# Substitutions in a minibinder against UPF0225 protein VF_1604

The target was UPF0225 protein VF_1604 from Vibrionaceae, possibly a single domain of it.

Target sequence: MSKSNHCPCGTKKNYSVCCEPIHNNHSLAITPELLMRSRYSAHVKKLVQYIIDTYHPSCNAEEFREGIIDSVELDWRKLKVIASSLSKENANEGFVTFKATYSEDGQLHQLKECSRFVKEDGKWFYIDGDVE

Starting minibinder sequence: QREKEAIELAKKVLQKQSAHSIALHKYMILKENGFKNLSEKDRKLVEAFKELEKFFNEEEIKEILKRLQ

The predicted pose of the binder on its target:
């Protein structure tokens, strides 16, 4: 029973009522945290097009599709959201700090990032991040 | 000039990578491990970041990566 209906993003809700609706309708990610969580679960579910489509258009994410394909093949094990906030100067800019654990070549690695998001045309998009 | 060449090398290599923040994360892991057992892809990544480090500090590199994103 290694499979669970729990969303990979760690909310302990079933995927069908957590990230799956967002994967079918990006606009349902109404906060930076929801978008970030949906992008993480998209990595686990190998939803490459969703990952591309949720980058801000200025990123030209299609140009690095090959790298995105490589990233979803990593064995993502756990997500922990540490903090999320909106910019006081611009409510259309937000930040999510998280730690994601993945396994590669028999070793566990932890990616800690403060990701930046912008809201455009009523939808949140990922722009860039600072890793620790 | 040589700085421009370093940035162009990074741009080419990063087109084969996921988010540029993940690329920097991987470089930092490889550096901590002493650059041991590099795959061909990892070797290209290391080459690109080492060229940037000749001219730019950590904060400048992060800004360059954001601009290239």
């Amino acid at each position: 029973m290694s499979k669970s209906n729990h969303c990979p993003c760690g909310t302990k809700k079933n995927y069908s009522v957590c990230c799956e609706p967002i994967h079918n309708n990006h606009s349902l990610a109404i906060t930076p945290e929801l978008l970030m969580r949906s992008r993480y679960s998209a990595h686990v579910k190998k939803l490459v097009q969703y990952i591309i489509d949720t980058y801000h258009p200025s990123c030209n994410a299609e140009e690095f599709r090959e790298g995105i394909i490589d990233s979803v093949e990593l064995d993502w094990r756990k997500l922990k959201v540490i903090a999320s906030s909106l910019s006081k100067e611009n409510a259309n800019e937000g930040f999510v700090t998280f730690k994601a654990t993945y396994s590669e070549d028999g070793q566990l690695h932890q990616l800690k990032e403060c990701s930046r998001f912008v809201k455009e045309d009523g939808k949140w998009f990922y722009i860039d991040g600072d890793v620790e | 000039q040589r700085e421009k060449e370093a940035i162009e090398l990074a741009k080419k290599v990063l087109q084969k990578q996921s988010a540029h923040s993940i690329a920097l994360h991987k470089y930092m892991i490889l550096k901590e491990n002493g650059f041991k057992n590099l795959s061909e892809k990892d070797r290209k990544l290391v080459e690109a970041f080492k060229e940037l480090e000749k001219f730019f500090n950590e904060e400048e590199i992060k800004e360059i990566l954001k601009r290239l994103q």

All structures and binding outcomes were computational predictions, and none was measured.

## 1. Q17L and S18G

With Q17L and S18G, the binder was predicted to bind worse than the starting design, which remained the template. In this binder loop, S18 had packed against target G67, whereas G18 only grazed target F64 and G67. L17 made little contact, like Q17 before it, and binder S21 lost its packing on target G129. The two effects could not be separated.

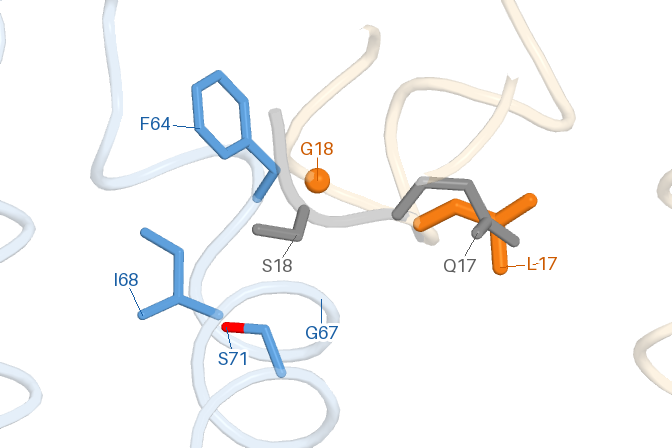
S18G and Q17L near target F64, G67, I68 and S71, with old side chains gray, new ones orange and target residues blue. Each close-up shows one of several predicted models, with close polar atoms joined by dashes; the discussion ignores those that don't recur across predictions.

## 2. S18L, S21L, L24N and I29V

Per the model, S18L, S21L, L24N and I29V probably lowered affinity sharply, and the template was kept. No reliable pose emerged. Binder S21, in helix 2, had hydrogen-bonded to target E113 and Y126, which a leucine side chain cannot do. Binder S18, L24 and I29 had rested on target G67, V131 and H109, respectively, so several contacts were at risk together.

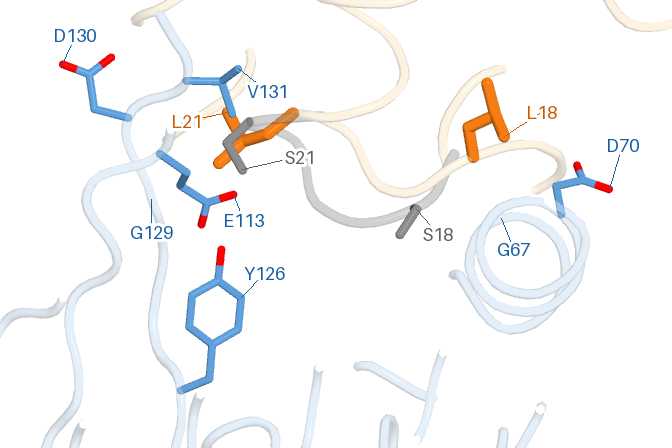
S21L and S18L with target G67, D70, E113 and Y126.

## 3. K41E and K66R

Once K41E and K66R were made, the binder was expected to grip far more loosely than the template, which stayed. The complex could not be modelled confidently. Binder K41 (helix 3) and K66 (helix 4) had formed salt bridges with target D70 and D130, respectively. Arginine preserved the positive charge, but glutamate reversed it, making repulsion from D70 a plausible cause.

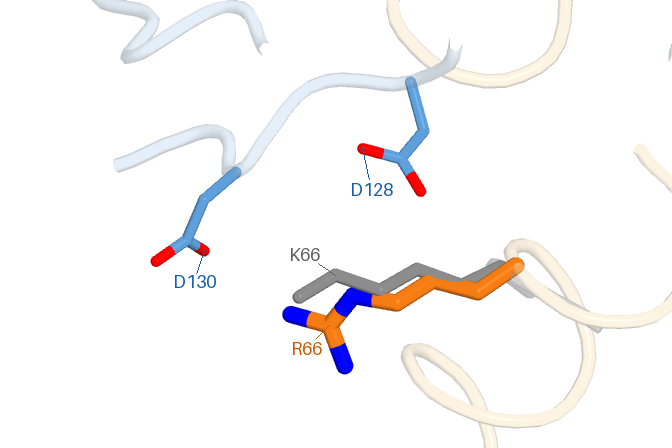
K66R beside target D128 and D130.

## 4. K11R, S18G, A19T and L24Y

As for K11R, S18G, A19T and L24Y, the binder ended up with better predicted binding and became the template. R11, in helix 1, formed a salt bridge with target E63, where lysine had made no stable contact. The G18 backbone hydrogen-bonded to target D70 and to the backbone of target G67. T19 remained marginal, and Y24 packed on target V131 as leucine had.

Binder Q15 also gained a backbone bond to target G67, and binder I22 settled against target S71 and W76. Glycine may have let the chains approach more closely, but it had not yielded these bonds in candidate 1, so any benefit appeared to depend on context.

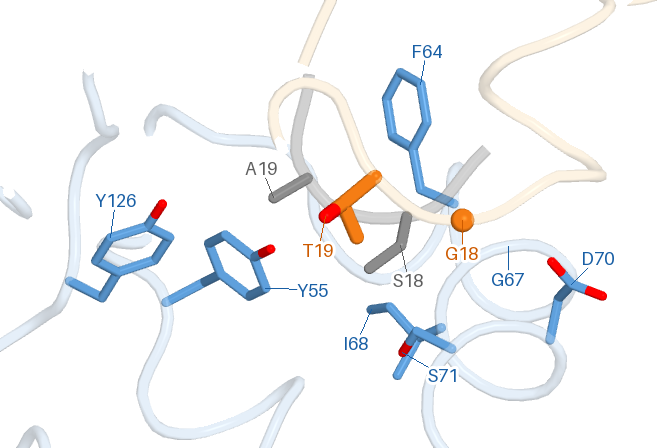
S18G and A19T near target Y55, G67, I68 and D70.

## 5. Q17D and Q69E

Per the model, Q17D and Q69E probably weakened binding greatly, leaving the template unchanged. No dependable pose was found. Binder Q17 had brushed target G67 and D70, and the C-terminal Q69 had packed on target F64. Both substitutions added negative charge near an acidic surface, which may have repelled them.

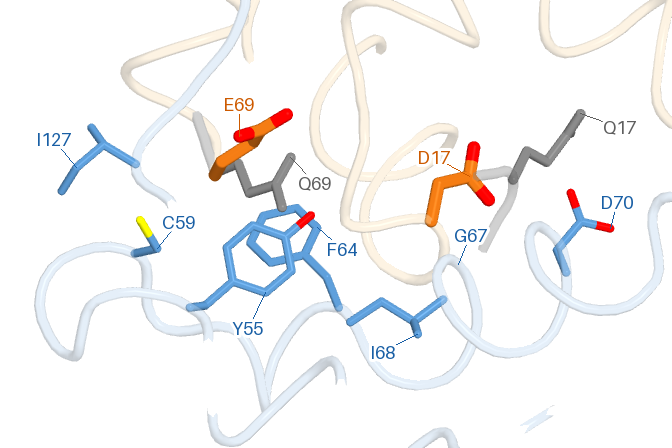
Q69E and Q17D overlaid on the earlier pose, near target F64, G67 and D70.

## 6. G18P and S21A

Once G18P and S21A were made, the predicted grip was much looser than that of the template, which was retained. The binder had no convincing placement. Proline lacks an amide hydrogen and restricts the backbone, so it may have disrupted the bonds from G18 to target G67 and D70. Alanine removed the hydroxyl that had bonded to target E113.

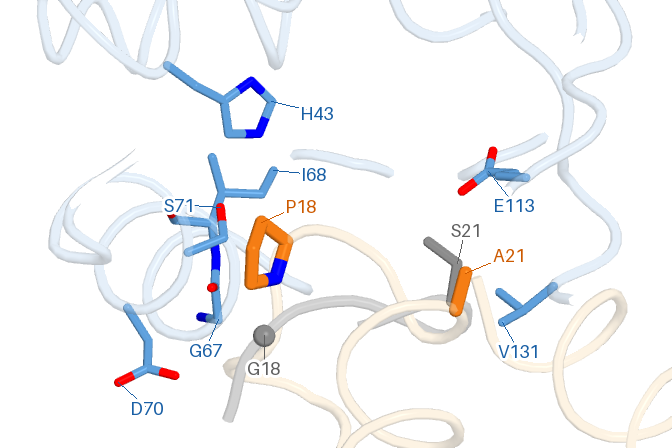
G18P and S21A overlaid on the earlier pose, near target G67, D70 and E113.

## 7. G18K and H20E

As for G18K and H20E, the binder ended up far worse in prediction and was discarded. Its pose was unresolved. Lysine introduced a long side chain where the G18 backbone had met target G67 and D70, possibly crowding the loop. Binder H20, in helix 2, had packed on target D128 and bonded to the target G129 backbone, an acidic setting likely to disfavor glutamate.

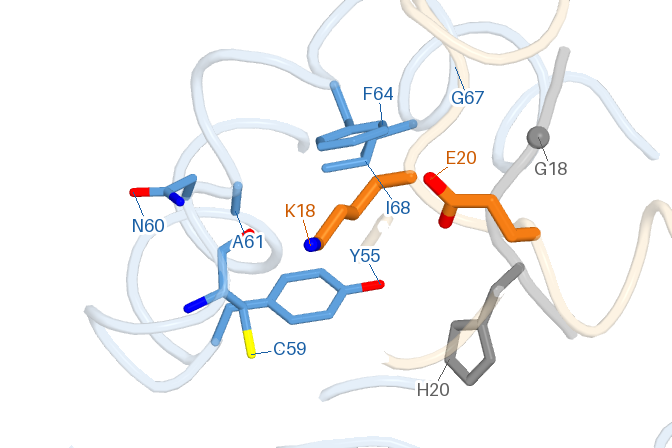
G18K and H20E overlaid on the earlier pose, near target Y55, F64, G67 and I68.

## 8. Q15N and T19S

Per the model, Q15N and T19S probably reduced affinity substantially, so neither was adopted. Binder Q15, in helix 1, had hydrogen-bonded to target E63 and G67 while packing on E63 and F64. N15 only skimmed them, suggesting that it was too short. S19 made little contact, like T19. Binder K16 gained a salt bridge with target E66, but binder G18, I22 and Y24 lost contacts with target D70, S71 and V131, respectively.

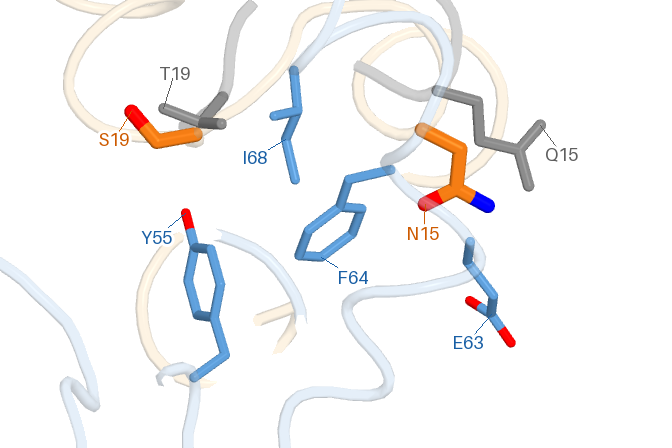
Q15N and T19S near target Y55, E63, F64 and I68.

## 9. M28L and V46A

Once M28L and V46A were made, the binder was expected to grip more tightly than the template, and replaced it. L28, in helix 2, just reached target E132, where methionine had made no lasting contact. Position 46, in helix 3, had no stable contact before or after. Binder Q69 gained packing on target C59 and a bond to the target I127 backbone, while binder Y24 lost its packing on target V131. The benefit may have been indirect, since the new side chains' contacts did not explain it.

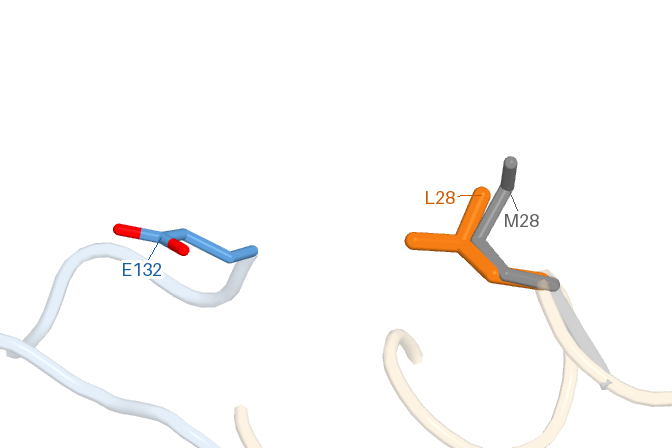
M28L beside target E132.

## 10. Q1N and Q17F

As for Q1N and Q17F, the binder ended up with worse predicted binding, and the template stood. The N-terminal residue made no stable contact in either form, and F17 only grazed target F64 and G67. Despite gains elsewhere, binder R11 lost its salt bridge with target E63, Q15 its packing on E63, and L14 its packing on target F64. The aromatic ring may have unsettled helix 1 from the adjoining loop.

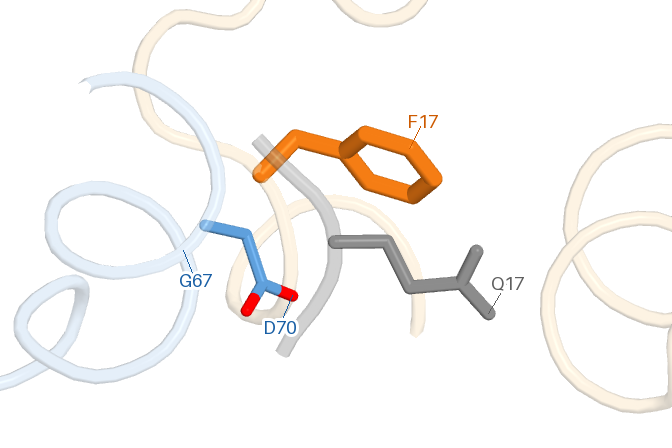
Q17F near target G67 and D70.

## 11. L14N and Q17T

Per the model, L14N and Q17T probably cost much of the affinity, and both were dropped. No credible pose remained. Binder L14, in helix 1, had packed on target F64, a ring that polar asparagine would cover poorly. Q17 had made only glancing contacts, although every candidate replacing it so far had fared worse.

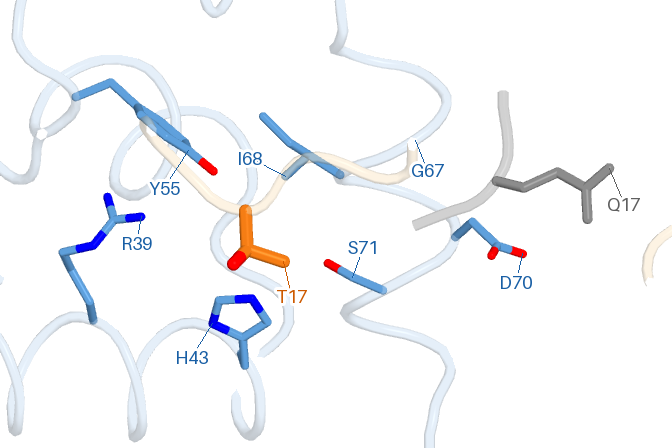
Q17T overlaid on the earlier pose, near target Y55, G67, I68 and D70.

## 12. K16F and K66R

Once K16F and K66R were made, the modelled grip was looser than that of the template, which was kept. F16, in helix 1, packed on target E66 but could not reproduce the lysine's salt bridge. R66 still packed on target D128 but lost the bridge to target D130, so charge alone seemed insufficient. Binder S21 regained its bond to target Y126, while binder R11, L14 and Q15 lost interactions with target E63 and F64.

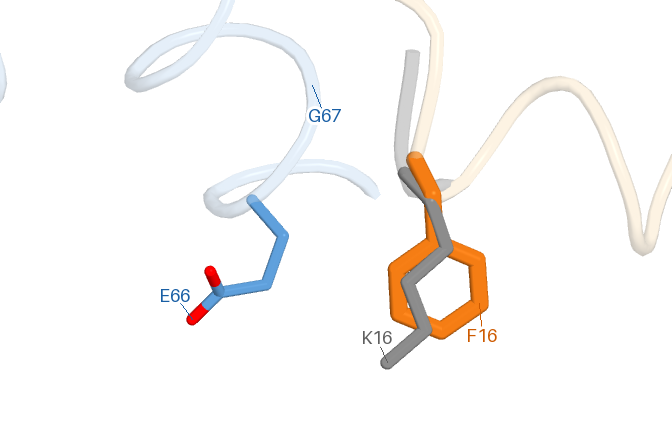
K16F beside target E66 and G67.

## 13. L14E and L28F

As for L14E and L28F, the binder ended up binding far worse in the model and was set aside. It could not be placed reliably. Glutamate replaced a hydrophobic contact on target F64 with a negative charge near target E63, a likely mismatch. L28 had only brushed target E132, so its contacts revealed little about the phenylalanine.

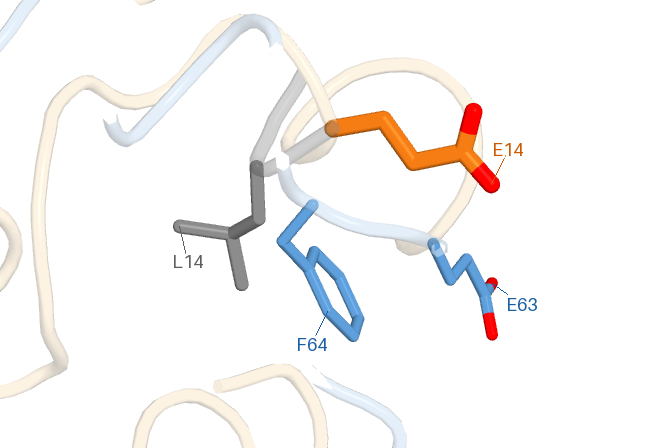
L14E overlaid on the earlier pose, beside target E63 and F64.

## 14. K16Y, I22F, H25F and I29Y

Per the model, K16Y, I22F, H25F and I29Y probably lowered affinity severely, and the template was retained. No trustworthy pose resulted. Tyrosine removed the charge that had paired binder K16 with target E66, and F25 could not replace the histidine's hydrogen bond to target Y102. Larger rings may also have crowded helix 2, where I22 had fitted against target S71 and W76, and I29 against target H109.

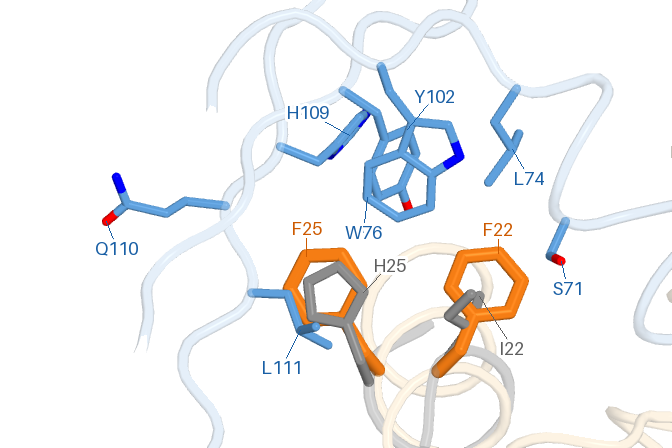
H25F and I22F with target S71, W76, Y102 and L111.

## 15. G18L and Q69V

Once G18L and Q69V were made, the binder was expected to grip far more loosely than the template, and was rejected. L18 lost the backbone bonds to target G67 and D70, consistent with limited room there. V69 only grazed target F64, giving up the glutamine's contacts with target C59 and I127. Binder R11, L14 and Q15 also lost interactions with target E63 and F64, despite small gains along helix 2.

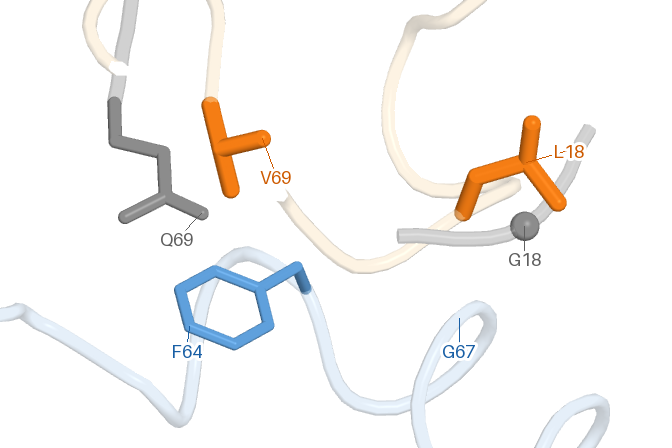
Q69V and G18L near target F64 and G67, with the old binder overlaid on the new pose.

## 16. I29V and K62G

As for I29V and K62G, the binder ended up with about the same predicted binding, and the template stayed. The shorter V29 only skimmed target H109, and G62, in helix 4, lost the lysine's bond to the target V131 backbone. Binder T19 gained packing on target I68, while binder K26 lost its packing on target Y102. The lost contacts were apparently dispensable or compensated.

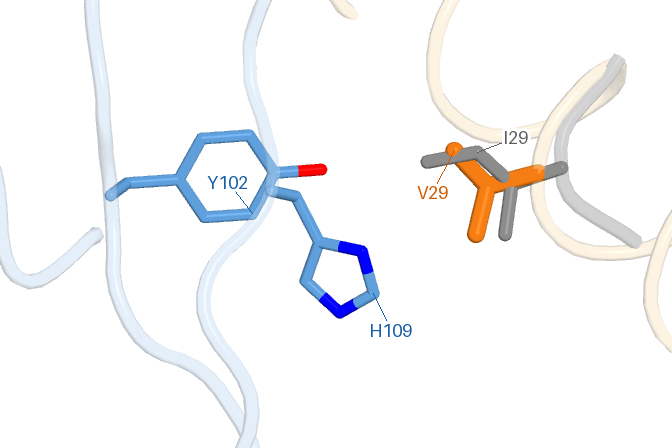
I29V near target Y102 and H109.

## 17. Q1N and H20P

Per the model, Q1N and H20P probably did not alter affinity, and neither was carried forward. Neither position contacted the target stably in this template or in the candidate, although binder L14 lost its packing on target F64. Proline may have been tolerated because position 20 lay at the start of helix 2. The result also suggested that Q17F had driven the decline in candidate 10.

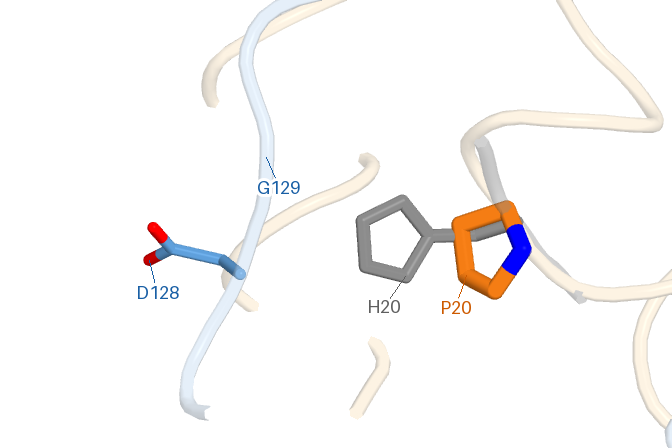
H20P near target D128 and G129.

## 18. I22V and K44I

Once I22V and K44I were made, the predicted grip was tighter, and the candidate became the template. V22 kept the packing on target W76 and exchanged target S71 for L74, a more hydrophobic partner. Position 44, in helix 3, had no stable contact either way. Binder T19 gained packing on target I68, Y24 returned to target V131, and H25 bonded to the target Q110 backbone. The smaller valine may have seated helix 2 better, though K44I could also have contributed.

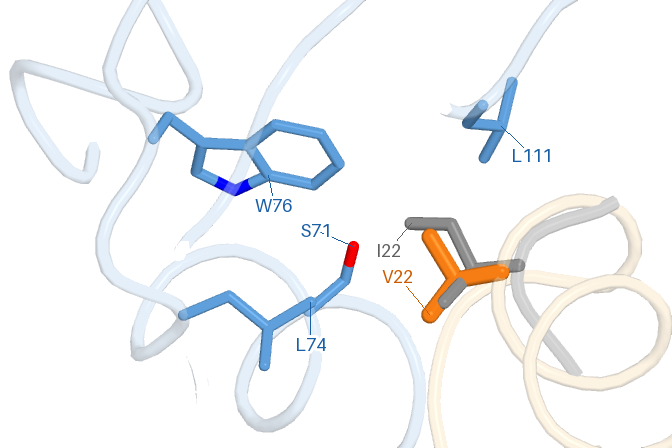
I22V with target S71, L74, W76 and L111.

## 19. S21Y, V22Y, H25K and K66Y

As for S21Y, V22Y, H25K and K66Y, the binder ended up far worse in prediction, and the template held. No pose was well supported. Tyrosines may have overfilled the sites where binder S21 had bonded to target E113 and V22 had packed on target L74 and W76. K25 lacked the ring that had fitted against target Y102, Q110 and L111, and Y66 removed a positive charge beside target D128.

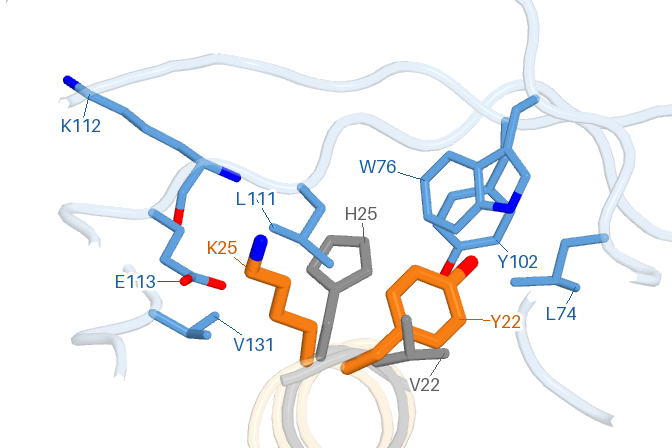
H25K and V22Y overlaid on the earlier pose, near target L74, W76, Y102 and L111.

## Final design and target preferences

Candidate 18 was the best design, with a confidently modelled interface and far better predicted binding than the start. It carried K11R, S18G, A19T, I22V, L24Y, M28L, K44I and V46A.

Final sequence: QREKEAIELARKVLQKQGTHSVAYHKYLILKENGFKNLSEKDRILAEAFKELEKFFNEEEIKEILKRLQ

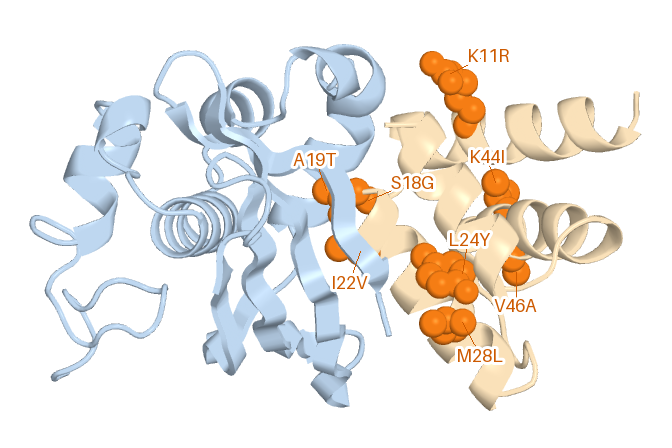
The final complex, with the target pale blue, the binder pale orange and side chains differing from the start as orange spheres.

Because substitutions were always combined, preferences at single positions remained inferences. Against target E63 and F64, the predictions favored arginine at binder position 11, hydrophobic leucine at 14 and a full-length glutamine at 15. In the following loop they favored keeping Q17, with glycine at 18 for backbone bonding to target G67 and D70.

Along helix 2, they favored a small hydroxyl side chain at 21 for target E113, a compact aliphatic one at 22 for target L74 and W76, and histidine at 25 to pack on and bond to target Y102. Leucine and tyrosine at 24 could both cover target V131. Binder K26, K41 and K66 supplied positive charge near target E104, D70 and D128, respectively, and Q69 packed on target C59. Positions 1, 20, 29 and 62 tolerated some change.

The predictions disfavored new acidic residues facing this acidic surface, polar replacements for binder L14, proline or large side chains at 18, and bulky residues at 21 and 22.